Swapping nanobody side chains against a STAS protein

The target was the sulfate transporter/antisigma-factor antagonist STAS from Bacillota: MLNIKTERQKGKISFSLSGQFDMGTADILEDAVENEDLTGVQSIAFVLSKLEFIDSTGIGELIKYYRKFAGQGITMELINENPEIEEVLELIGVREIMAEN

The starting nanobody, numbered sequentially along its chain, was: QVQLQESGGGLVQPGGSLRLSCAASGSSISGYVLGWYRQDPGKGRELVALINSGNRTLYAGSVKGRFTISRDNAKNTVYLEMSSLKPEDTAVYYCNAFLIDSLGIPSNFWGQGTQVTVSS

Backbone model:
């Protein structure tokens, strides 16, 4: 089960993810992002700190959004305090890709 | 396009061993992050093991010390050596190949799965 809390501030949207982010739940994030009007949005954050699990499908979705938002001039951040999730991100090289812009 | 085919699953007694193989075709796997995942009926897939192109590995805590992932780029194959098998290891095991290319475009490929059943 993936749960998403969406918060908006001037020019910024944060999507906080909790639970399982994988092949079976990737469409829940897609729906949450598509439900938001991105007009005037300058940055988007995905908060992964409360995720219990992420797989390559979930990671692929984050990278696709990184590319999509970069093409629209929107800065994207991955915010994470969960060390188990961070090990997966580091091993796959997600942080390197997003740092290279 | 990468196609993945798992093999080596089967029925085994608790405490037994199996070796899963995943043969890739269509493209070389030598840049890919390769992985094994498993799935119980009615649940999402869970990570078992990952190995990146530099041979660094990561294991789920439940299999650490019992399972070993390895890759043979020359044979275009990834392996999962499974030992000290337990009934809770019963699942369909899926091979995964994931690449983020030099343009930053992700490619993600899954096999069809192979059943591992650990039962007395």
């Amino acid at each position: 089960m993936l749960n998403i809390k969406t918060e908006r501030q001037k020019g910024k949207i944060s999507f906080s993810l909790s639970g399982q982010f994988d092949m079976g739940t990737a469409d829940i994030l897609e729906d949450a992002v598509e439900n938001e009007d991105l007009t005037g949005v300058q940055s988007i954050a995905f908060v992964l700190s409360k995720l219990e699990f992420i797989d390559s499908t979930g990671i692929g979705e984050l990278i696709k959004y990184y590319r999509k938002f970069a093409g629209q001039g929107i800065t994207m951040e991955l915010i994470n305090e969960n060390p188990e999730i961070e090990e997966v991100l580091e091993l796959i090289g997600v942080r390197e890709i997003m740092a290279e812009n | 396009q990468v196609q993945l085919q798992e093999s080596g699953g089967g029925l085994v007694q608790p405490g037994g061993s199996l070796r899963l193989s995943c043969a890739a075709s269509g493209s070389s796997i030598s840049g890919y992050v390769l992985g094994w995942y498993r799935q119980d009926p009615g649940k999402g897939r869970e990570l078992v093991a990952l190995i990146n192109s530099g041979n660094r590995t990561l294991y789920a805590g439940s299999v650490k010390g019992r399972f070993t992932i390895s890759r043979d780029n020359a044979k275009n194959t990834v392996y999962l050596e499974m030992s000290s098998l337990k009934p809770e290891d019963t699942a369909v095991y899926y091979c995964n190949a994931f690449l983020i290319d030099s343009l930053g475009i992700p490619s993600n490929f899954w096999g069809q799965g192979t059943q591992v059943t650990v039962s007395s």

Every structure here was computed, and every effect on binding was a prediction drawn from the modelled interface, not a measurement.

Consider first the binder swap Phe98Leu, which tended to leave predicted binding alone. In CDR3, the phenylalanine had rested against the target's Ser56, Ile59, Gly60 and Ile92. Leucine kept all but Gly60, so an aromatic ring seemed dispensable. The starting design remained the incumbent.

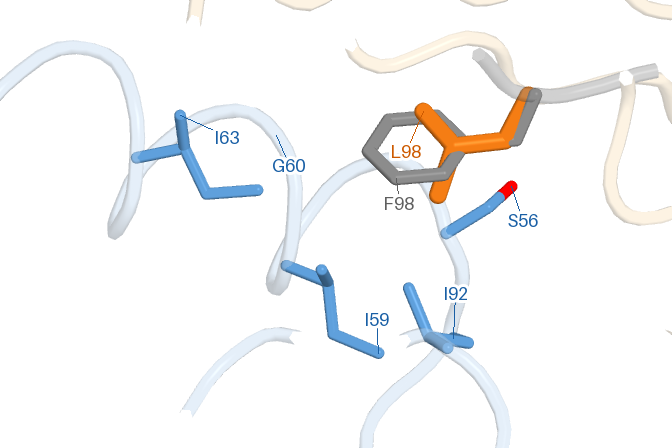
Phe98Leu, with the old side chain in gray, the new in orange, and target Ser56, Ile59, Gly60, Ile63 and Ile92 in blue. Here and below, any dashes link polar atoms that lie close in one sampled model; only those that persist from model to model count as bonds in the text.

Predicted affinity for the Asn52Lys + Asn96Ser + Gly104Ala variant went down, and it was set aside. In CDR2, lysine preserved the hydrogen bond to the backbone of target Leu91. In CDR3, Ala104 only grazed the target, while the shorter Ser96 lost asparagine's hydrogen bond to target Ser56. That loss was a plausible cause, though it was not isolated.

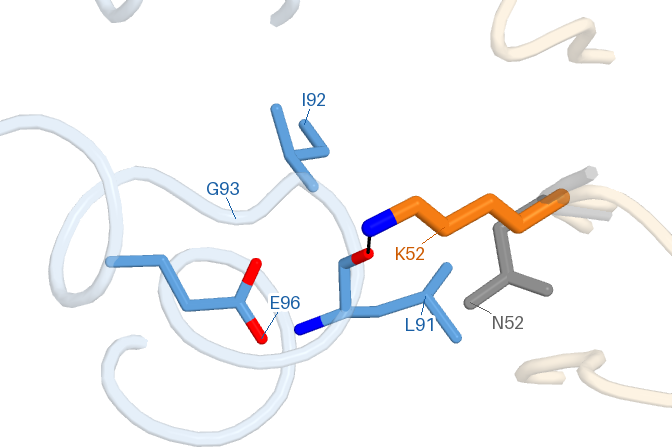
Asn52Lys beside target Leu91, Ile92, Gly93 and Glu96.

Had Val33Ser + Leu50Ile + Phe98Tyr gone ahead, it would have displaced a better predicted binder, so the incumbent stayed. Serine in CDR1 gave up valine's contact with target Ile92. Ile50 still met target Leu91, Tyr98 lost target Gly60, and framework Trp110 came away from target Met23. Thinner nonpolar packing may have been the shared cost.

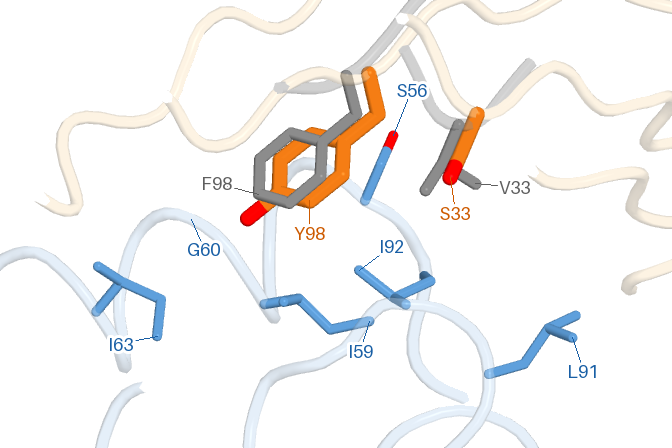
Phe98Tyr and Val33Ser with target Ser56, Ile59, Gly60 and Ile92.

The model suggested that Thr57Lys + Asn96Ile + Pro106Gly left affinity lower than before, and the set was dropped. Binder position 57 merely brushed target Leu91 either way. Isoleucine could not supply Asn96's hydrogen bond to target Ser56, and glycine lost proline's packing against target Ile63 and Lys64, perhaps also loosening CDR3. The binder's Trp110 again lost target Met23.

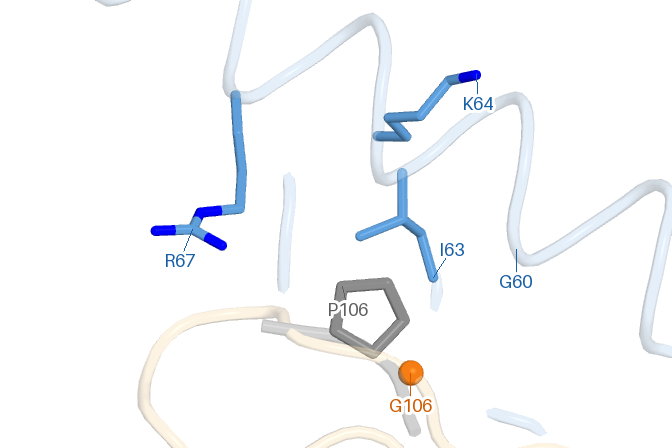
Pro106Gly near target Gly60, Ile63, Lys64 and Arg67.

Leu103Tyr rendered the binder neither more nor less potent in predicted binding, and was not kept. This CDR3 residue hydrogen-bonded to target Arg67 through its backbone, which tyrosine did as well. That probably explained why the side chain mattered so little.

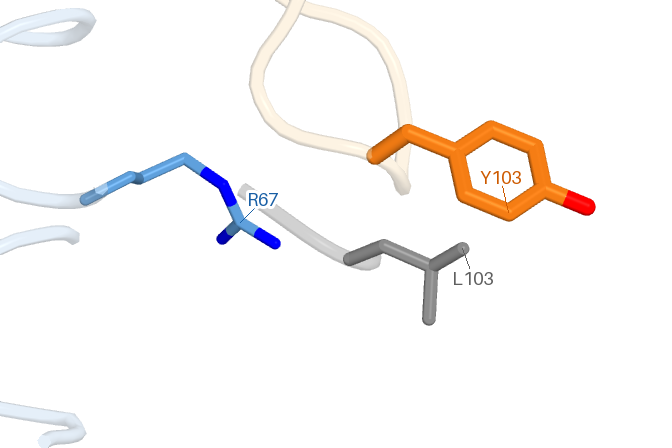
Leu103Tyr beside target Arg67.

Following Asn55Asp + Phe98Leu + Ser107Ala, the complex showed essentially unchanged computed binding, and the incumbent held. Binder positions 55 in CDR2 and 107 in CDR3 had no lasting contact with the target before or after. Leu98 lay against target Ser56 and Ile92, apparently enough to stand in for the ring.

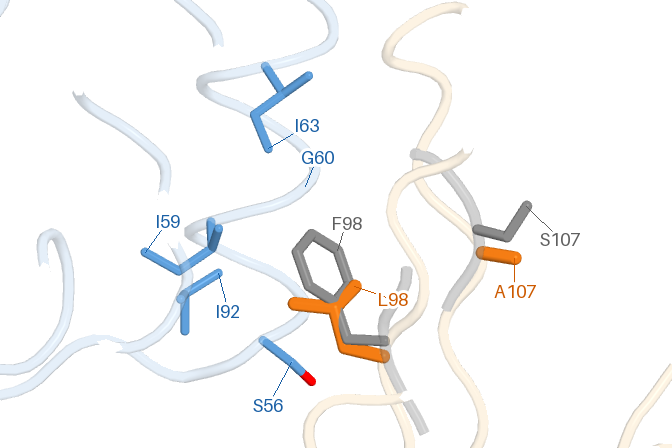
Phe98Leu and Ser107Ala with target Ser56, Ile59, Gly60 and Ile92.

Now consider Leu58Arg + Asn96His + Pro106Thr, which tended to worsen predicted binding and was discarded. In CDR2, arginine kept leucine's contacts with target Glu87 and Val88, adding a salt bridge to Glu87 and a hydrogen bond to the backbone of target Glu84. But His96 lost the bond to target Ser56, and Thr106 let go of target Ile63 and Lys64. Packing also shifted elsewhere, with gains at the binder's Ile100 and Ile105 and losses at its Val33 and Phe98. An attractive new salt bridge did not ensure a better interface overall.

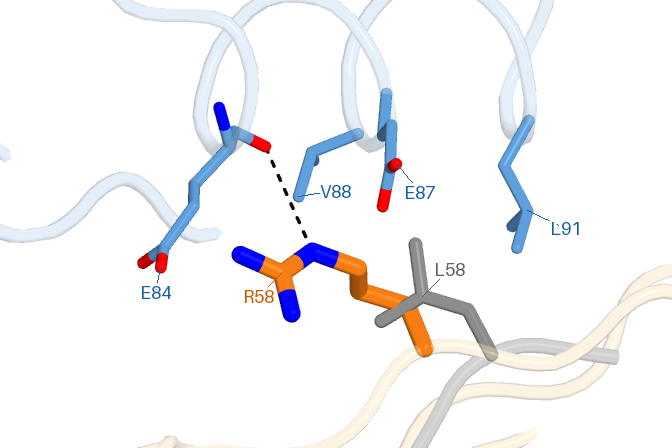
Leu58Arg with target Glu84, Glu87, Val88 and Leu91.

Predicted affinity for the Leu50Glu variant fell sharply, so leucine stayed. This CDR2 position touched target Leu91 in both versions, and the contacts alone did not explain the drop. A likely reason was the cost of stripping water from a charged carboxylate to hold it against a hydrophobic surface.

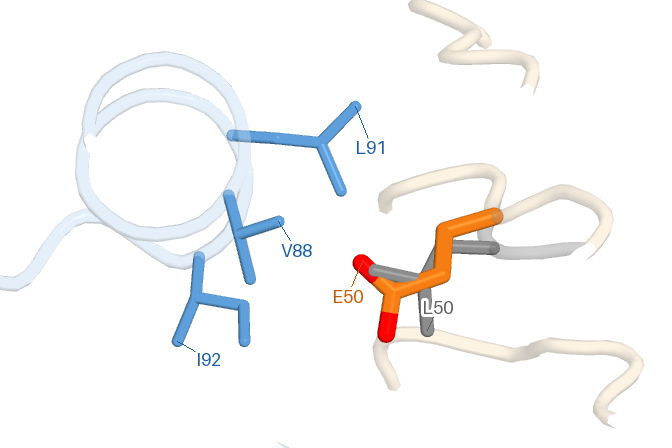
Leu50Glu facing target Val88, Leu91 and Ile92.

If Asn52Phe had been adopted, the incumbent it replaced would have been by far the better predicted binder, so nothing changed. Asparagine had nestled against target Leu91 and hydrogen-bonded to its backbone. With phenylalanine, the binder could not be placed reliably. The bulky ring may not have fitted, but no trustworthy contacts were available to show it.

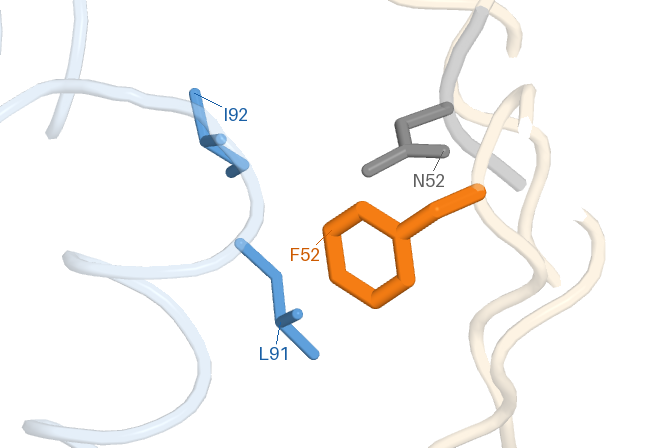
Asn52Phe with target Leu91 and Ile92.

The model suggested that Asn52His left affinity about where it was, and asparagine was retained. Histidine still leaned on target Leu91 but lacked the backbone hydrogen bond. That bond therefore seemed inessential, and phenylalanine's trouble more likely lay in its size or lack of polarity.

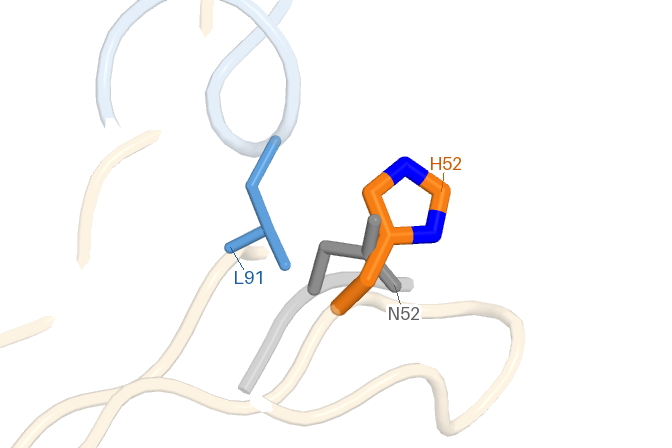
Asn52His beside target Leu91.

Leu103Ile + Gly104Tyr + Pro106Asn made the nanobody no stronger or weaker as a predicted binder, and the incumbent stood. These CDR3 swaps reshuffled the contacts with target Arg67: Ile103 lost its backbone bond, Tyr104 lay against the arginine, and both Asn106 and the backbone of binder Asp101 hydrogen-bonded to it. Asn106 also kept target Ile63 but lost Lys64. Gains and losses apparently cancelled.

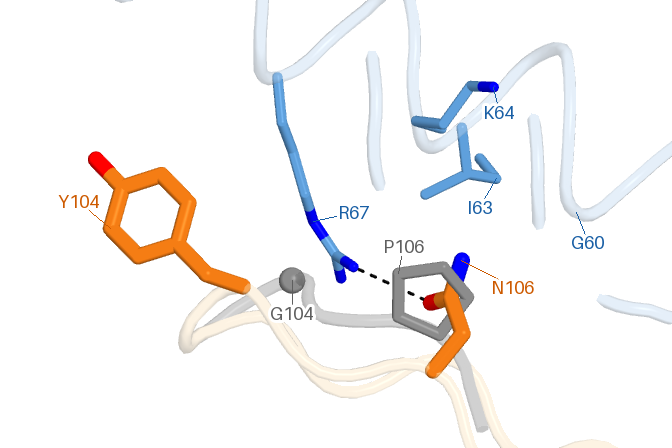
Pro106Asn and Gly104Tyr with target Gly60, Ile63, Lys64 and Arg67.

Following Gly104Asp, the complex showed improved predicted binding, and this variant became the incumbent. Glycine had skimmed target Ile63 and Arg67, and aspartate only skimmed target Lys64 and Arg67, so direct contact explained little. A negative charge near these positive side chains may have helped, as may a small repositioning, since the binder's Leu50 now reached target Ile92.

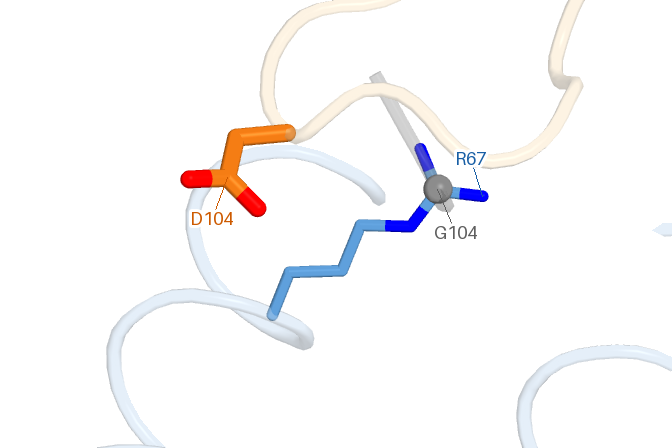
Gly104Asp near target Arg67, with the old binder laid onto the new pose.

Take next Phe98Ile + Ile100Phe + Asp104Asn, which tended to weaken predicted binding relative to that new incumbent and was not kept. Ile98 retained only a glancing touch on target Ser56, surrendering the ring's broad packing. Phe100 added target Ile92 to its predecessor's partners, Ile63 and Ile97, while Asn104 shed the charge and met target Ile97. Those additions possibly failed to cover the losses.

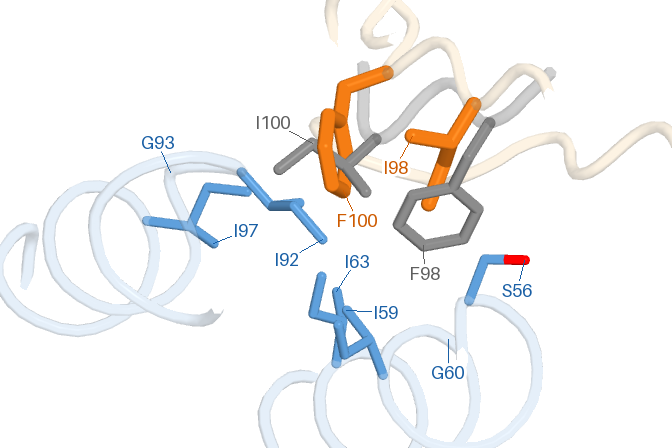
Ile100Phe and Phe98Ile among target Ser56, Ile59, Ile63, Ile92 and Ile97.

Predicted affinity for the Phe98Tyr + Asp101Ser + Asn108Lys variant dropped steeply, leaving the incumbent in place. Before these CDR3 swaps, Phe98 had covered the patch around target Ile59, Asp101's backbone had bonded to target Arg67, and Asn108 had hydrogen-bonded to target Ser56 and Thr57. Afterwards, no dependable arrangement of the complex emerged. A long, charged lysine may have suited asparagine's site poorly, but the blame could not be assigned.

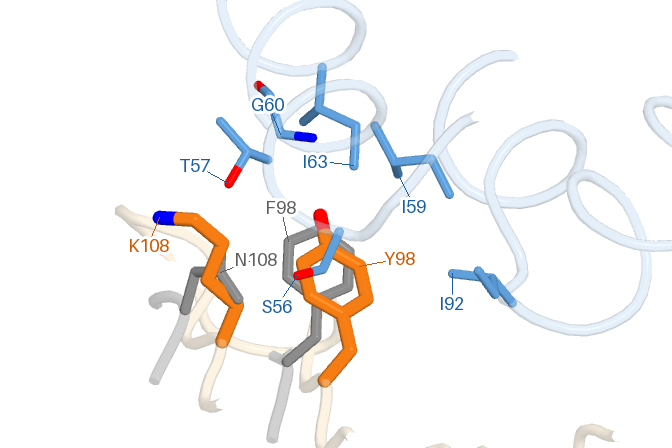
Phe98Tyr and Asn108Lys with target Ser56, Thr57, Ile59 and Ile92.

Had Leu50Val + Leu103Ser + Pro106Leu gone ahead, a much better predicted binder would have been given up, so the incumbent stayed. Leu50 had by now spanned target Val88, Leu91 and Ile92, whereas the shorter valine reached only Leu91. Ser103 kept the backbone bond to target Arg67, and Leu106 held target Gly60 but lost Ile63. Reduced hydrophobic contact in both loops was a reasonable explanation.

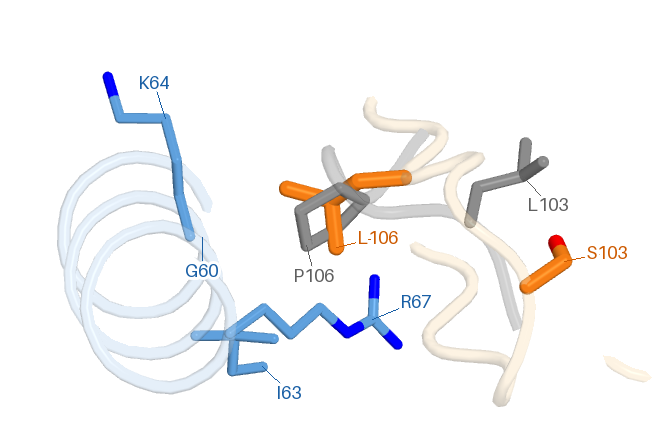
Pro106Leu and Leu103Ser with target Gly60, Ile63, Lys64 and Arg67.

The model suggested that Val33Thr + Phe98Leu + Asp104Leu left affinity higher than before, and all three swaps were carried forward. Where aspartate had hovered at the surface, Leu104 settled against target Tyr66, Arg67 and Ile97, and the binder's Ile105 gained contact with Arg67 too. Thr33 eased away from target Ile92, Leu98 kept target Ser56, Ile59 and Ile92, and binder Pro106 lost target Ile63. The new packing at 104 was a tempting explanation, although that swap was never tested alone.

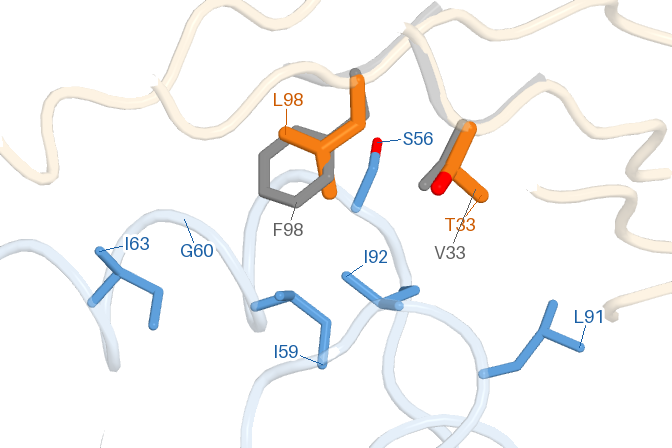
Phe98Leu and Val33Thr with target Ser56, Ile59, Leu91 and Ile92.

Leu50Ala rendered this incumbent less potent in modelled binding, and leucine was kept. It had lain against target Val88 and Leu91, while alanine's methyl group scarcely reached Leu91. The position appeared to need reach as well as nonpolar character.

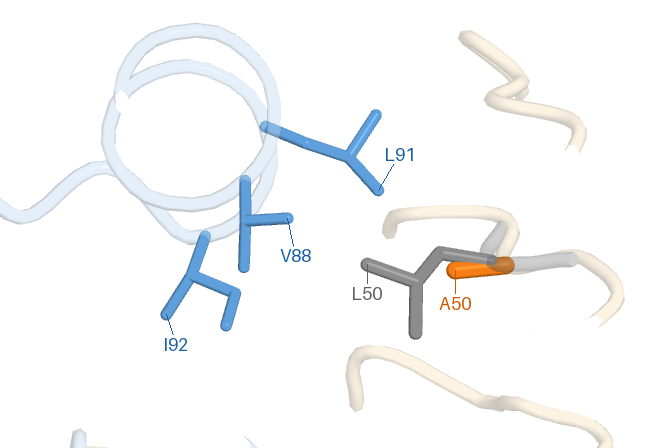
Leu50Ala facing target Val88, Leu91 and Ile92.

Following Ile51Phe + Asn96Arg + Ile100Leu, the complex showed severely impaired predicted binding, and the set was rejected. Ile51 in CDR2 had only grazed target Leu91, Asn96 had bonded to target Ser56, and Ile100 had rested on target Ile63 and Ile97. The variant's placement was too uncertain to read contacts from. Crowding by the large arginine was one possibility among several.

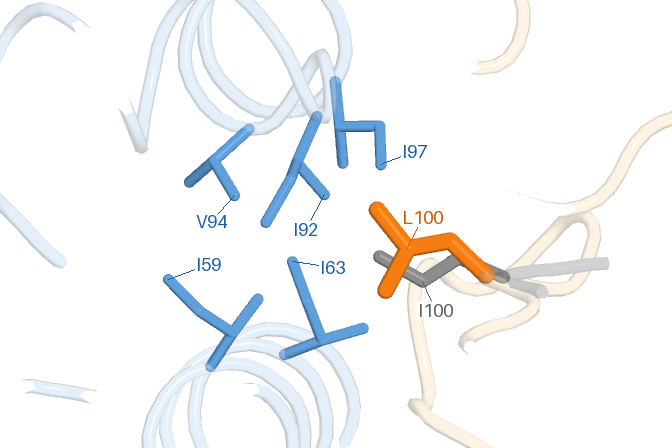
Ile100Leu near target Ile59, Ile63, Ile92, Val94 and Ile97, with the variant laid onto the earlier design's pose.

The best design overall differed from the start by Val33Thr + Phe98Leu + Gly104Leu, having reached Leu104 by way of aspartate. It was predicted to bind far better than the start, with a confidently modelled interface, and its sequence was: QVQLQESGGGLVQPGGSLRLSCAASGSSISGYTLGWYRQDPGKGRELVALINSGNRTLYAGSVKGRFTISRDNAKNTVYLEMSSLKPEDTAVYYCNALLIDSLLIPSNFWGQGTQVTVSS

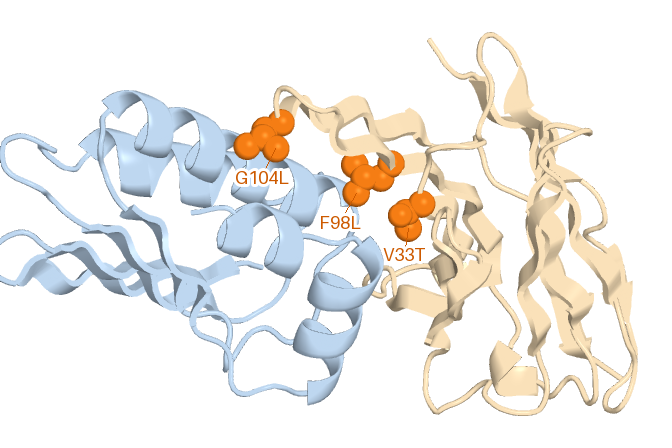
The final complex, with the target in pale blue, the binder in pale orange, and the side chains that differ from the start as orange spheres.

So what did this target want? The predictions favored hydrophobic cover for its helices. The binder's Leu50 and Leu58 lay over target Val88 and Leu91, leucine or phenylalanine at 98 over target Ile59 and Ile92, and Ile100 over target Ile63 and Ile97. At binder position 104, aspartate improved on glycine, and the best combination had leucine reaching target Tyr66, Arg67 and Ile97. Framework aromatics completed the footprint, with Tyr37 on the target's loop residues Phe53 and Asp55, and Trp110 also on Asp55.

The predictions also favored compact polar side chains, with Asn96 bonding to target Ser56, Asn108 to target Ser56 and Thr57, and asparagine or histidine at 52 beside target Leu91. Binder position 103 worked through its backbone and accepted tyrosine. Replacing Asn96 or Asn108, or putting tyrosine or isoleucine at 98, always accompanied weaker predicted binding, though only ever alongside other swaps. The clearest things to avoid, each tested alone, were phenylalanine at 52 and an acidic or very small side chain at 50.